# Swapping residues in an antibody Fv against a DUF4258 domain-containing protein

The target is a DUF4258 domain-containing protein.

Target sequence: MEIKILHHAKQRMEAYNVDEDTVQEAIRNPDREVPGHGGRQIAQKKLDGYVLRVVYEKQNHKKVVVTVYKARRERYEI

Starting Fv, with heavy (HC) and light (LC) chains each numbered sequentially: VH: QVQLQESGPGLVKPSQTLSLTCSFSGFSFATDPAGIGWIRQPSGKGLEWLAHIENDDKKWYNPSLKSRLTISKDTSKNQVSLKITSVTAADTAVYFCAHNELDSLFFDYWGQGTLVTVSS VL: DIQMTQSTSSLSASVGDRVTITCRASQSLYNQLNWYQQKPGKAVKLLIYYASNLQSGVPSRFSGSGSGTDYTLTISSLQQEDFATYFCQQGSPTNATFGQGTKLEIK

Predicted starting complex, target first:
């Protein structure tokens, strides 16, 4: 399945120093995946000192990444 | 349940610095992945996004105003502040703060706004 | 920079009317488009998020539709309390752009 990263998500990736390979790996092999608002999905990946949360939506055979952020690991217990 | 209240000086003279405070309840930057943004509205005009701050102190600014804006937070007081330097009459507006969760791309709760007038 | 256009700045309607308000973007938004209601002296209220999802507590007469560059807010049967200004917004809280607004007035 194709992964599309929106411009806004790319700007946030730059702010958090997260590269595309890391985002794509989180989507393809999440440690946990939970539902978000409005039918969106959140892929969670445990990394050094944080949980990467990748918010995406399925559209027309694509996973469209709409935002990303880092969170404390104890917040999401994965 | 999130509640926000803006406060500001009401009247500011040209060339001065405008300082605004957003006091909030119903969440905490210490525990919650959330953000607070500032949006303004000149009389009879539309909404203009100004700046945003997240719980981990990441900050974003409207590029057209970036040189004049400073956003900051005080986590223990549940407050966010915005400063706008070198104000002119064009900065006269109602100023709103608004909340989002970091996994949400919408402003779910807003304050009622505070009017700031820039006048000699 | 994504430009947002609400082509109608003012719209007159009567209670009971079906009303549509449109918003166009200069680029595809992939349903990242939200609708807000504003009344004078009141906090702005979120109505619709991600093009078509109704926010909790918002009456079901409000709905959102559209995709790509063209999005629509619909009020199926206008009520007295619905006379307000409506804004679309694209992007995220860290880089938001609002449409110019559409003021809905009583006819």
């Amino acid at each position: 399945m194709e992964i599309k990263i929106l411009h806004h998500a790319k700007q946030r990736m730059e702010a958090y120093n997260v590269d595309e390979d890391t985002v794509q790996e989180a989507i393809r092999n999440p440690d946990r995946e939970v539902p978000g608002h409005g039918g969106r999905q959140i892929a969670q990946k445990k990394l050094d000192g944080y949980v990467l949360r990748v918010v995406y939506e399925k559209q027309n055979h694509k996973k469209v990444v709409v935002t990303v952020y880092k969170a404390r690991r104890e917040r999401y217990e994965i | 349940q999130v509640q926000l209240q803006e406060s500001g000086p009401g009247l500011v003279k040209p060339s001065q610095t405008l300082s605004l405070t957003c006091s909030f309840s119903g969440f905490s930057f210490a525990t919650d992945p959330a953000g607070i943004g500032w949006i303004r509205q000149p009389s009879g005009k539309g909404l203009e996004w100004l700046a945003h701050i997240e719980n981990d102190d990441k900050k974003w600014y409207n590029p057209s105003l970036k040189s004049r804006l400073t956003i900051s937070k005080d986590t223990s007081k549940n407050q966010v502040s915005l400063k706008i330097t070198s104000v002119t009459a064009a900065d006269t507006a109602v100023y709103f703060c608004a909340h989002n969760e970091l996994d949400s791309l919408f402003f779910d709760y807003w304050g009622q706004g505070t009017l700031v007038t820039v006048s000699s | 920079d994504i430009q947002m256009t609400q082509s109608t700045s003012s719209l007159s309607a009567s209670v009971g009317d079906r009303v549509t308000i449109t918003c166009r973007a200069s680029q595809s938004l992939y349903n990242q488009l939200n609708w807000y209601q504003q009344k004078p002296g009141k906090a702005v209220k979120l109505l619709i998020y991600y093009a078509s999802n109704l926010q909790s507590g918002v009456p079901s007469r409000f709905s959102g539709s559209g995709s790509g560059t063209d999005y629509t807010l619909t009020i199926s049967s206008l009520q007295q309390e619905d006379f307000a200004t409506y804004f679309c917004q694209q992007g995220s809280p860290t880089n938001a752009t609002f449409g110019q607004g559409t003021k809905l007035e009583i006819k």

All structures and binding outcomes here come from a model's predictions; nothing has been measured at the bench.

## 1. LC N53F

LC Asn53, in CDR-L2, rests against a target loop at Gly38. Phenylalanine here is predicted to impair binding severely, and the starting design remains the template, the design on which the next swap is made. The model cannot place this mutant reliably, so its contacts are unknown. A large ring may simply not fit so close to the loop's backbone.

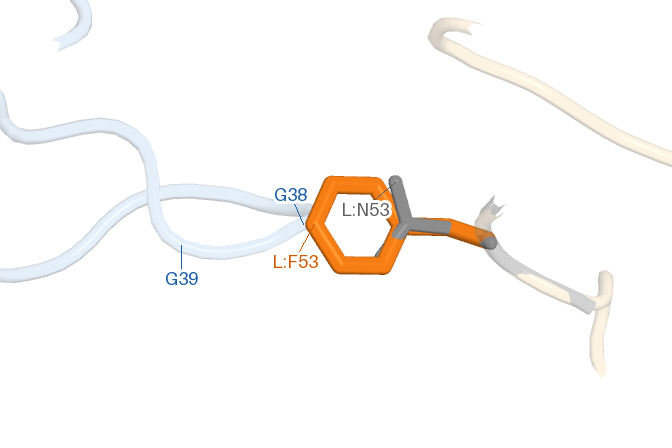
LC N53F, overlaid on the template's pose near target Gly38 and Gly39, with the old side chain gray, the new one orange and target residues blue. The close-ups each come from a single predicted structure, whose polar contacts are dashed; the text follows the consensus of the predictions, so the two can differ.

## 2. LC T94I

LC Thr94, in CDR-L3, only grazes target Arg12. With isoleucine, predicted binding is improved, and this mutant becomes the template. Ile94 lightly touches His8, Gln11 and Arg12 along a target helix. It keeps threonine's β-branching while offering more nonpolar surface, which probably suits that helix face, though such faint contacts are only a partial explanation.

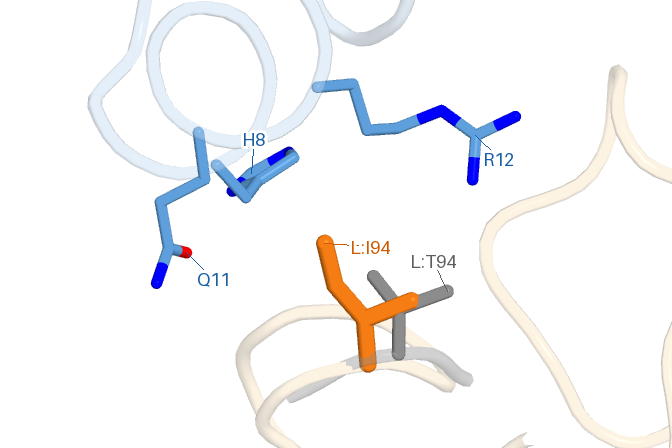
LC T94I beside target His8, Gln11 and Arg12.

## 3. HC F29L

HC Phe29 belongs to CDR-H1 and has no lasting contact with the target. The swap is predicted to be neutral and is not kept. Leucine does not engage the target either, and presumably fills much the same hydrophobic role within the antibody.

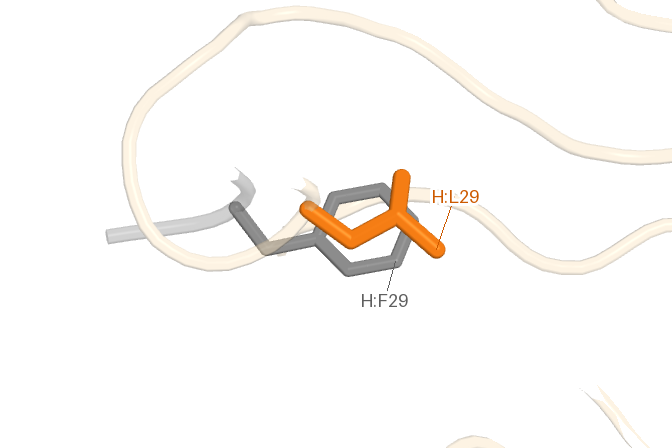
HC F29L, with no target residue near enough to show.

## 4. HC S104T

In the template, HC Ser104 of CDR-H3 just brushes target His37. Predicted binding is unchanged by threonine, so serine stays. Thr104 packs more fully on His37, and HC Asp32 gains a salt bridge to target Arg75, but HC Glu101 loses its hydrogen bond to His37. These changes may cancel.

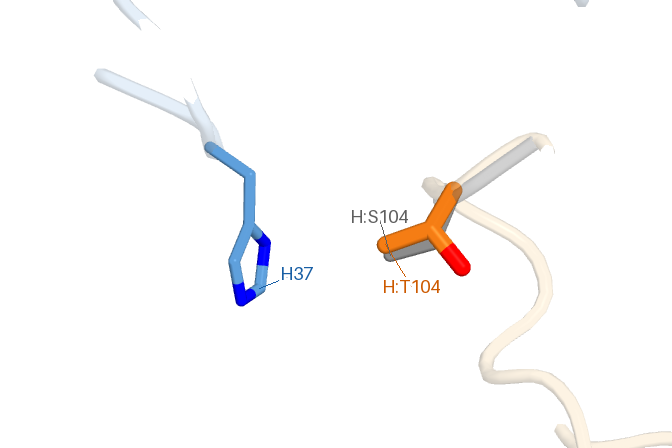
HC S104T next to target His37.

## 5. HC K58V

HC Lys58, in CDR-H2, lies against target Tyr16. The valine mutant is about as likely to bind, by the model, and is set aside. Valine still packs on Tyr16, suggesting that this contact needs hydrocarbon more than charge. Elsewhere, gains such as HC Trp60 packing on target Arg12 come with losses such as the hydrogen bond from HC Asp56 to target Tyr16.

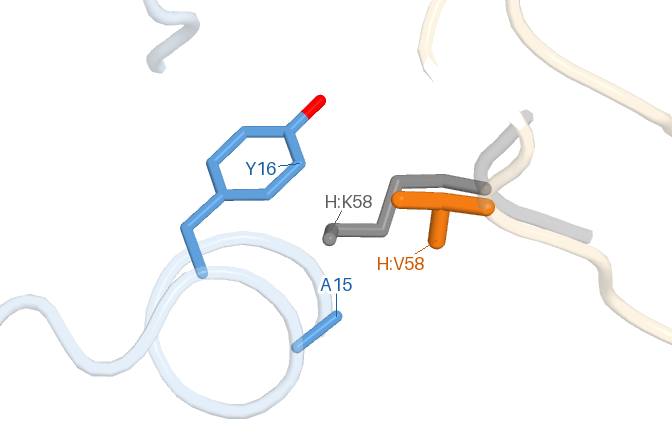
HC K58V with target Ala15 and Tyr16.

## 6. HC L105F

HC Leu105, in CDR-H3, nestles between the target's helical His8 and its strand residues Val66 and Thr67. Phenylalanine is predicted to diminish binding sharply, and leucine is retained. The ring touches the same three residues, so the contacts alone do not explain the drop. Shape is the likely issue: a space that suits a branched aliphatic group may accommodate a larger, flat ring poorly.

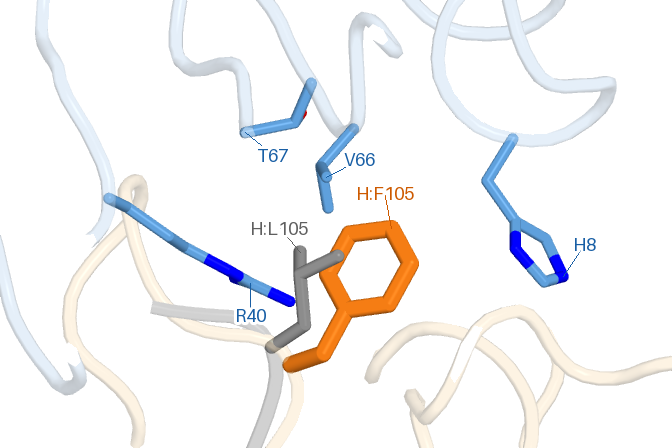
HC L105F among target His8, Arg40, Val66 and Thr67.

## 7. HC E101R

This swap reverses the charge of HC Glu101, a CDR-H3 residue that hydrogen-bonds to target His37. Predicted binding is essentially unchanged, and the template stands. Arg101 finds no stable partner, and HC Phe106 and LC Tyr49 also leave His37. Compensation may come from the HC Asp32 salt bridge to target Arg75, along with new packing of HC Leu102 on target Arg12 and LC Gln32 on target Val66.

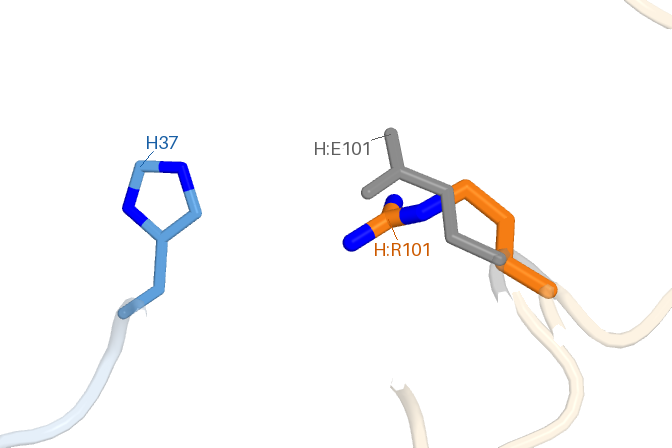
HC E101R near target His37.

## 8. LC P93T

LC Pro93 precedes Ile94 in CDR-L3 and makes no persistent target contact. Threonine is predicted to boost binding, so the template now carries LC P93T+T94I.

Thr93 packs on target His7. HC Trp60 and HC Leu102 settle against target Arg12, and HC Asp32 pairs with target Arg75. In exchange, LC Ser92 stops packing on target His8, and hydrogen bonds are lost from HC Asp56 to target Tyr16 and from LC Asn95 to target Gln11. Removing proline's backbone constraint plausibly lets the loop seat differently on the helix, so the benefit may extend beyond the direct contact.

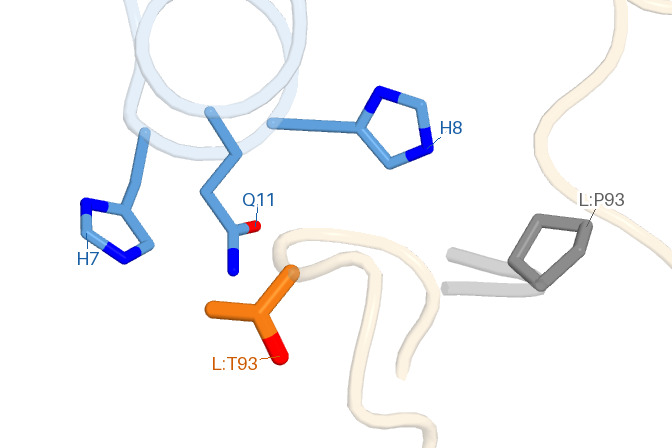
LC P93T with target His7, His8 and Gln11, the earlier binder overlaid on the new pose.

## 9. HC P33E

HC Pro33, in CDR-H1, sits against target Tyr69 and Arg75. Glutamate is predicted to be neutral and is not carried forward. It keeps both contacts and adds packing on target Ala71, a hydrogen bond to the Arg72 backbone, and salt bridges to Arg72 and Arg75. However, HC Asp32 loses its own bridge to Arg75. One acid may largely be replacing another, with the cost of desolvation absorbing the remaining gain.

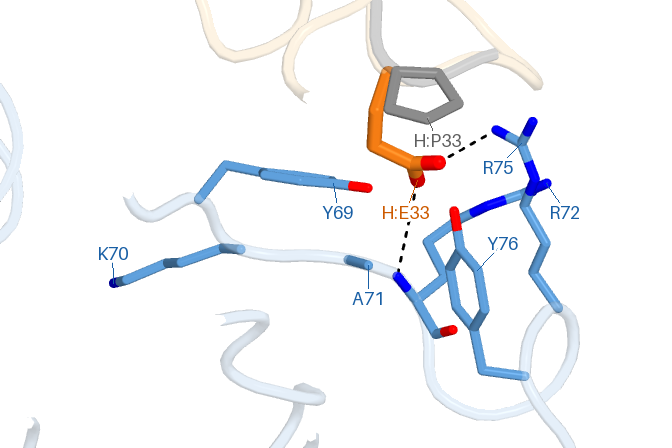
HC P33E with target Tyr69, Lys70, Ala71, Arg72, Arg75 and Tyr76.

## 10. HC A30S

HC Ala30, also in CDR-H1, makes glancing contact with target Arg72. Serine leaves predicted binding where it was, and alanine stays. The new side chain has no steady target partner, as one would expect at the rim of an interface.

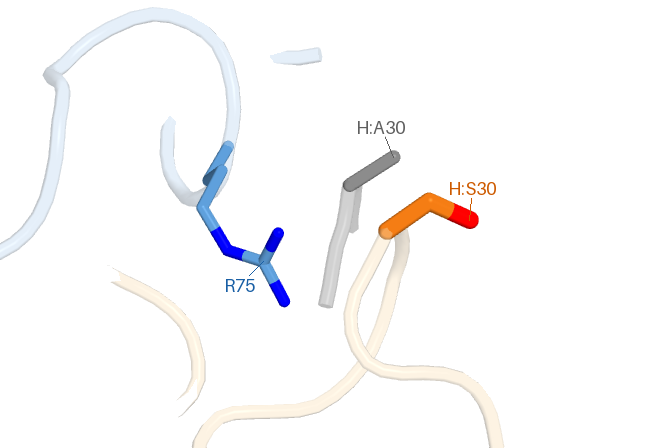
HC A30S in the vicinity of target Arg75.

## 11. HC T31D

The neighbouring HC Thr31 hydrogen-bonds to target Arg75 through its backbone. By the model, the aspartate mutant is neither more nor less likely to bind, so the template holds. The same bond persists and no salt bridge appears. A main-chain contact probably cares little which of these side chains is attached.

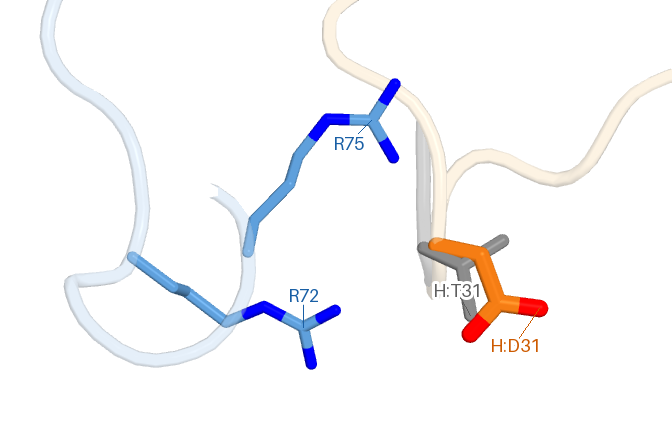
HC T31D alongside target Arg72 and Arg75.

## 12. LC S92N

LC Ser92, in CDR-L3, shares a backbone-to-backbone hydrogen bond with target His8. Asparagine is predicted to have little effect and is not adopted. The bond survives, and the longer side chain apparently adds nothing useful.

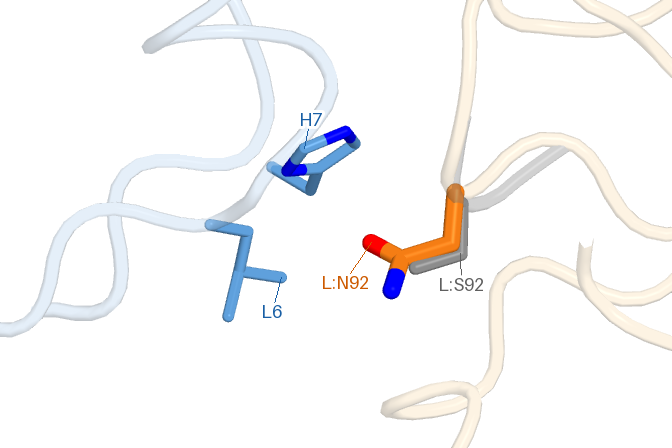
LC S92N near target Leu6 and His7.

## 13. HC W60S

HC Trp60, in CDR-H2, covers Arg12 and Ala15 on the target helix. Cutting it down to serine is predicted to be deleterious, and tryptophan remains. Ser60 makes no lasting target contact, and HC Lys58 also stops packing on Ala15. The broad indole probably supplies a packing surface that a new contact between LC Tyr49 and target Gly38 cannot replace.

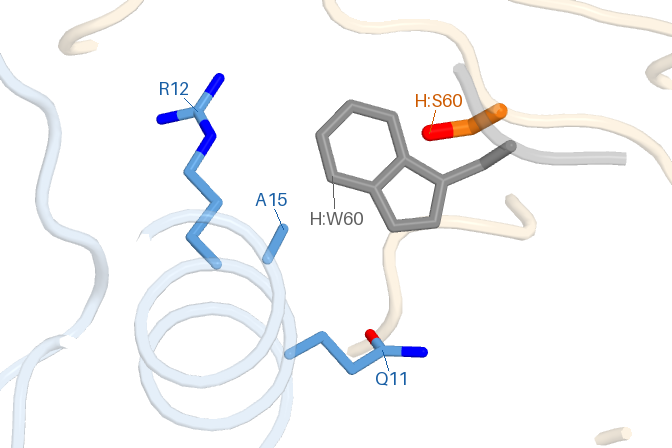
HC W60S facing target Gln11, Arg12 and Ala15.

## 14. HC D103Y

HC Asp103, in CDR-H3, leans on target Tyr69. Predicted binding is reduced with tyrosine, so the swap is dropped. Tyr103 keeps the Tyr69 contact and also reaches target His37 and Ile42, so lost contacts are not the explanation. The ring may crowd the site, or the negative charge may be useful against this arginine-rich surface.

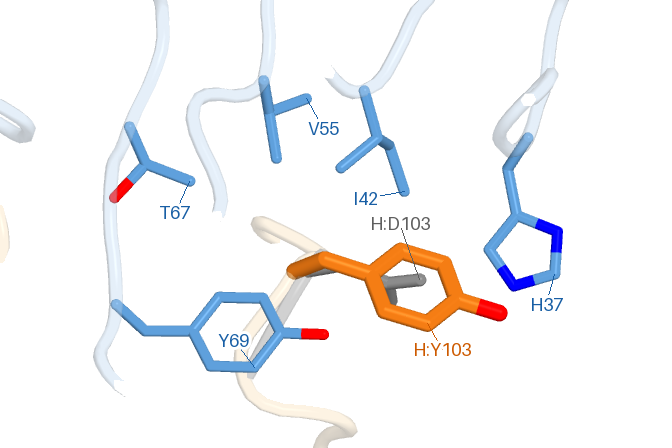
HC D103Y amid target His37, Ile42, Val55, Thr67 and Tyr69.

## 15. LC T93L

LC Thr93, introduced in mutant 8, packs against target His7. Leucine makes the Fv less likely to bind, by the model, and threonine is kept. Leu93 leaves His7 and only skims target His8, while HC Trp60 comes off target Arg12. Both proline and leucine fare worse than threonine, which suggests that its compact, β-branched shape or its hydroxyl matters, beyond any freeing of the backbone.

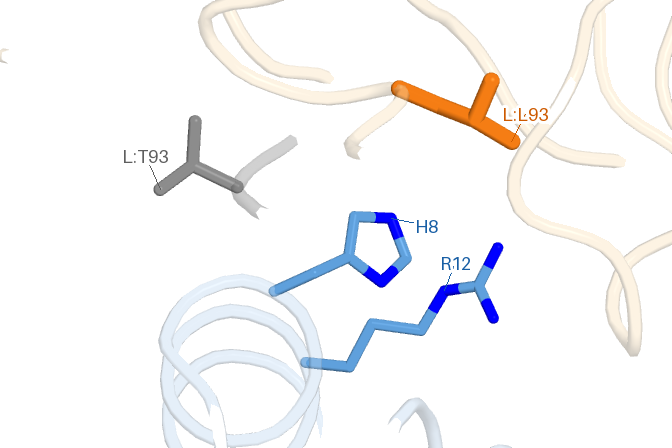
LC T93L with target His8 and Arg12, the earlier binder overlaid on the new pose.

## The final design and what the target wants

The best design is mutant 8, carrying LC P93T+T94I. Its predicted binding is greatly improved over the start, and its interface is modelled with confidence.

Final sequence: VH: QVQLQESGPGLVKPSQTLSLTCSFSGFSFATDPAGIGWIRQPSGKGLEWLAHIENDDKKWYNPSLKSRLTISKDTSKNQVSLKITSVTAADTAVYFCAHNELDSLFFDYWGQGTLVTVSS VL: DIQMTQSTSSLSASVGDRVTITCRASQSLYNQLNWYQQKPGKAVKLLIYYASNLQSGVPSRFSGSGSGTDYTLTISSLQQEDFATYFCQQGSTINATFGQGTKLEIK

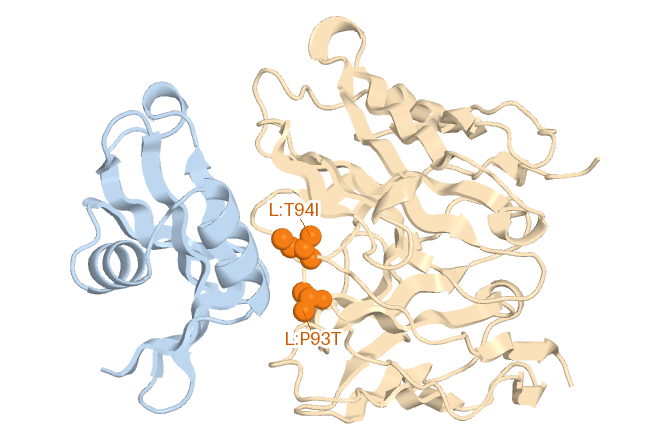
The whole final complex, with the target pale blue, the binder pale orange and the LC P93T+T94I side chains as orange spheres.

The predictions favor a close fit to the target helix running from His7 to Tyr16. Both gains come from CDR-L3: a small, polar threonine at LC 93 against target His7, and a nonpolar isoleucine at LC 94. In the final model, that isoleucine packs on target His8 and Gln11 and hydrogen-bonds to Gln11 through its backbone. Further along, a large aromatic at HC 60 is favored over target Arg12 and Ala15, while leucine at HC 105 suits the space between target His8, Val66 and Thr67.

Other modelled contacts are untested by swaps. HC Glu54 forms a salt bridge to target Arg12 and a hydrogen bond to Tyr16, HC Leu102 packs on target Arg12 and Tyr69, and LC Gln32 and LC Tyr50 hydrogen-bond to target Arg40.

The swaps tried in CDR-H1, at HC 58, 101 and 104, and at LC 92 are tolerated without predicted benefit, even when they add salt bridges. The predictions argue against the aromatic replacements at LC 53, HC 103 and HC 105, against shrinking HC Trp60 to serine, and against leucine at LC 93. On this surface, they appear to reward a side chain's fit more than the number of residues it touches.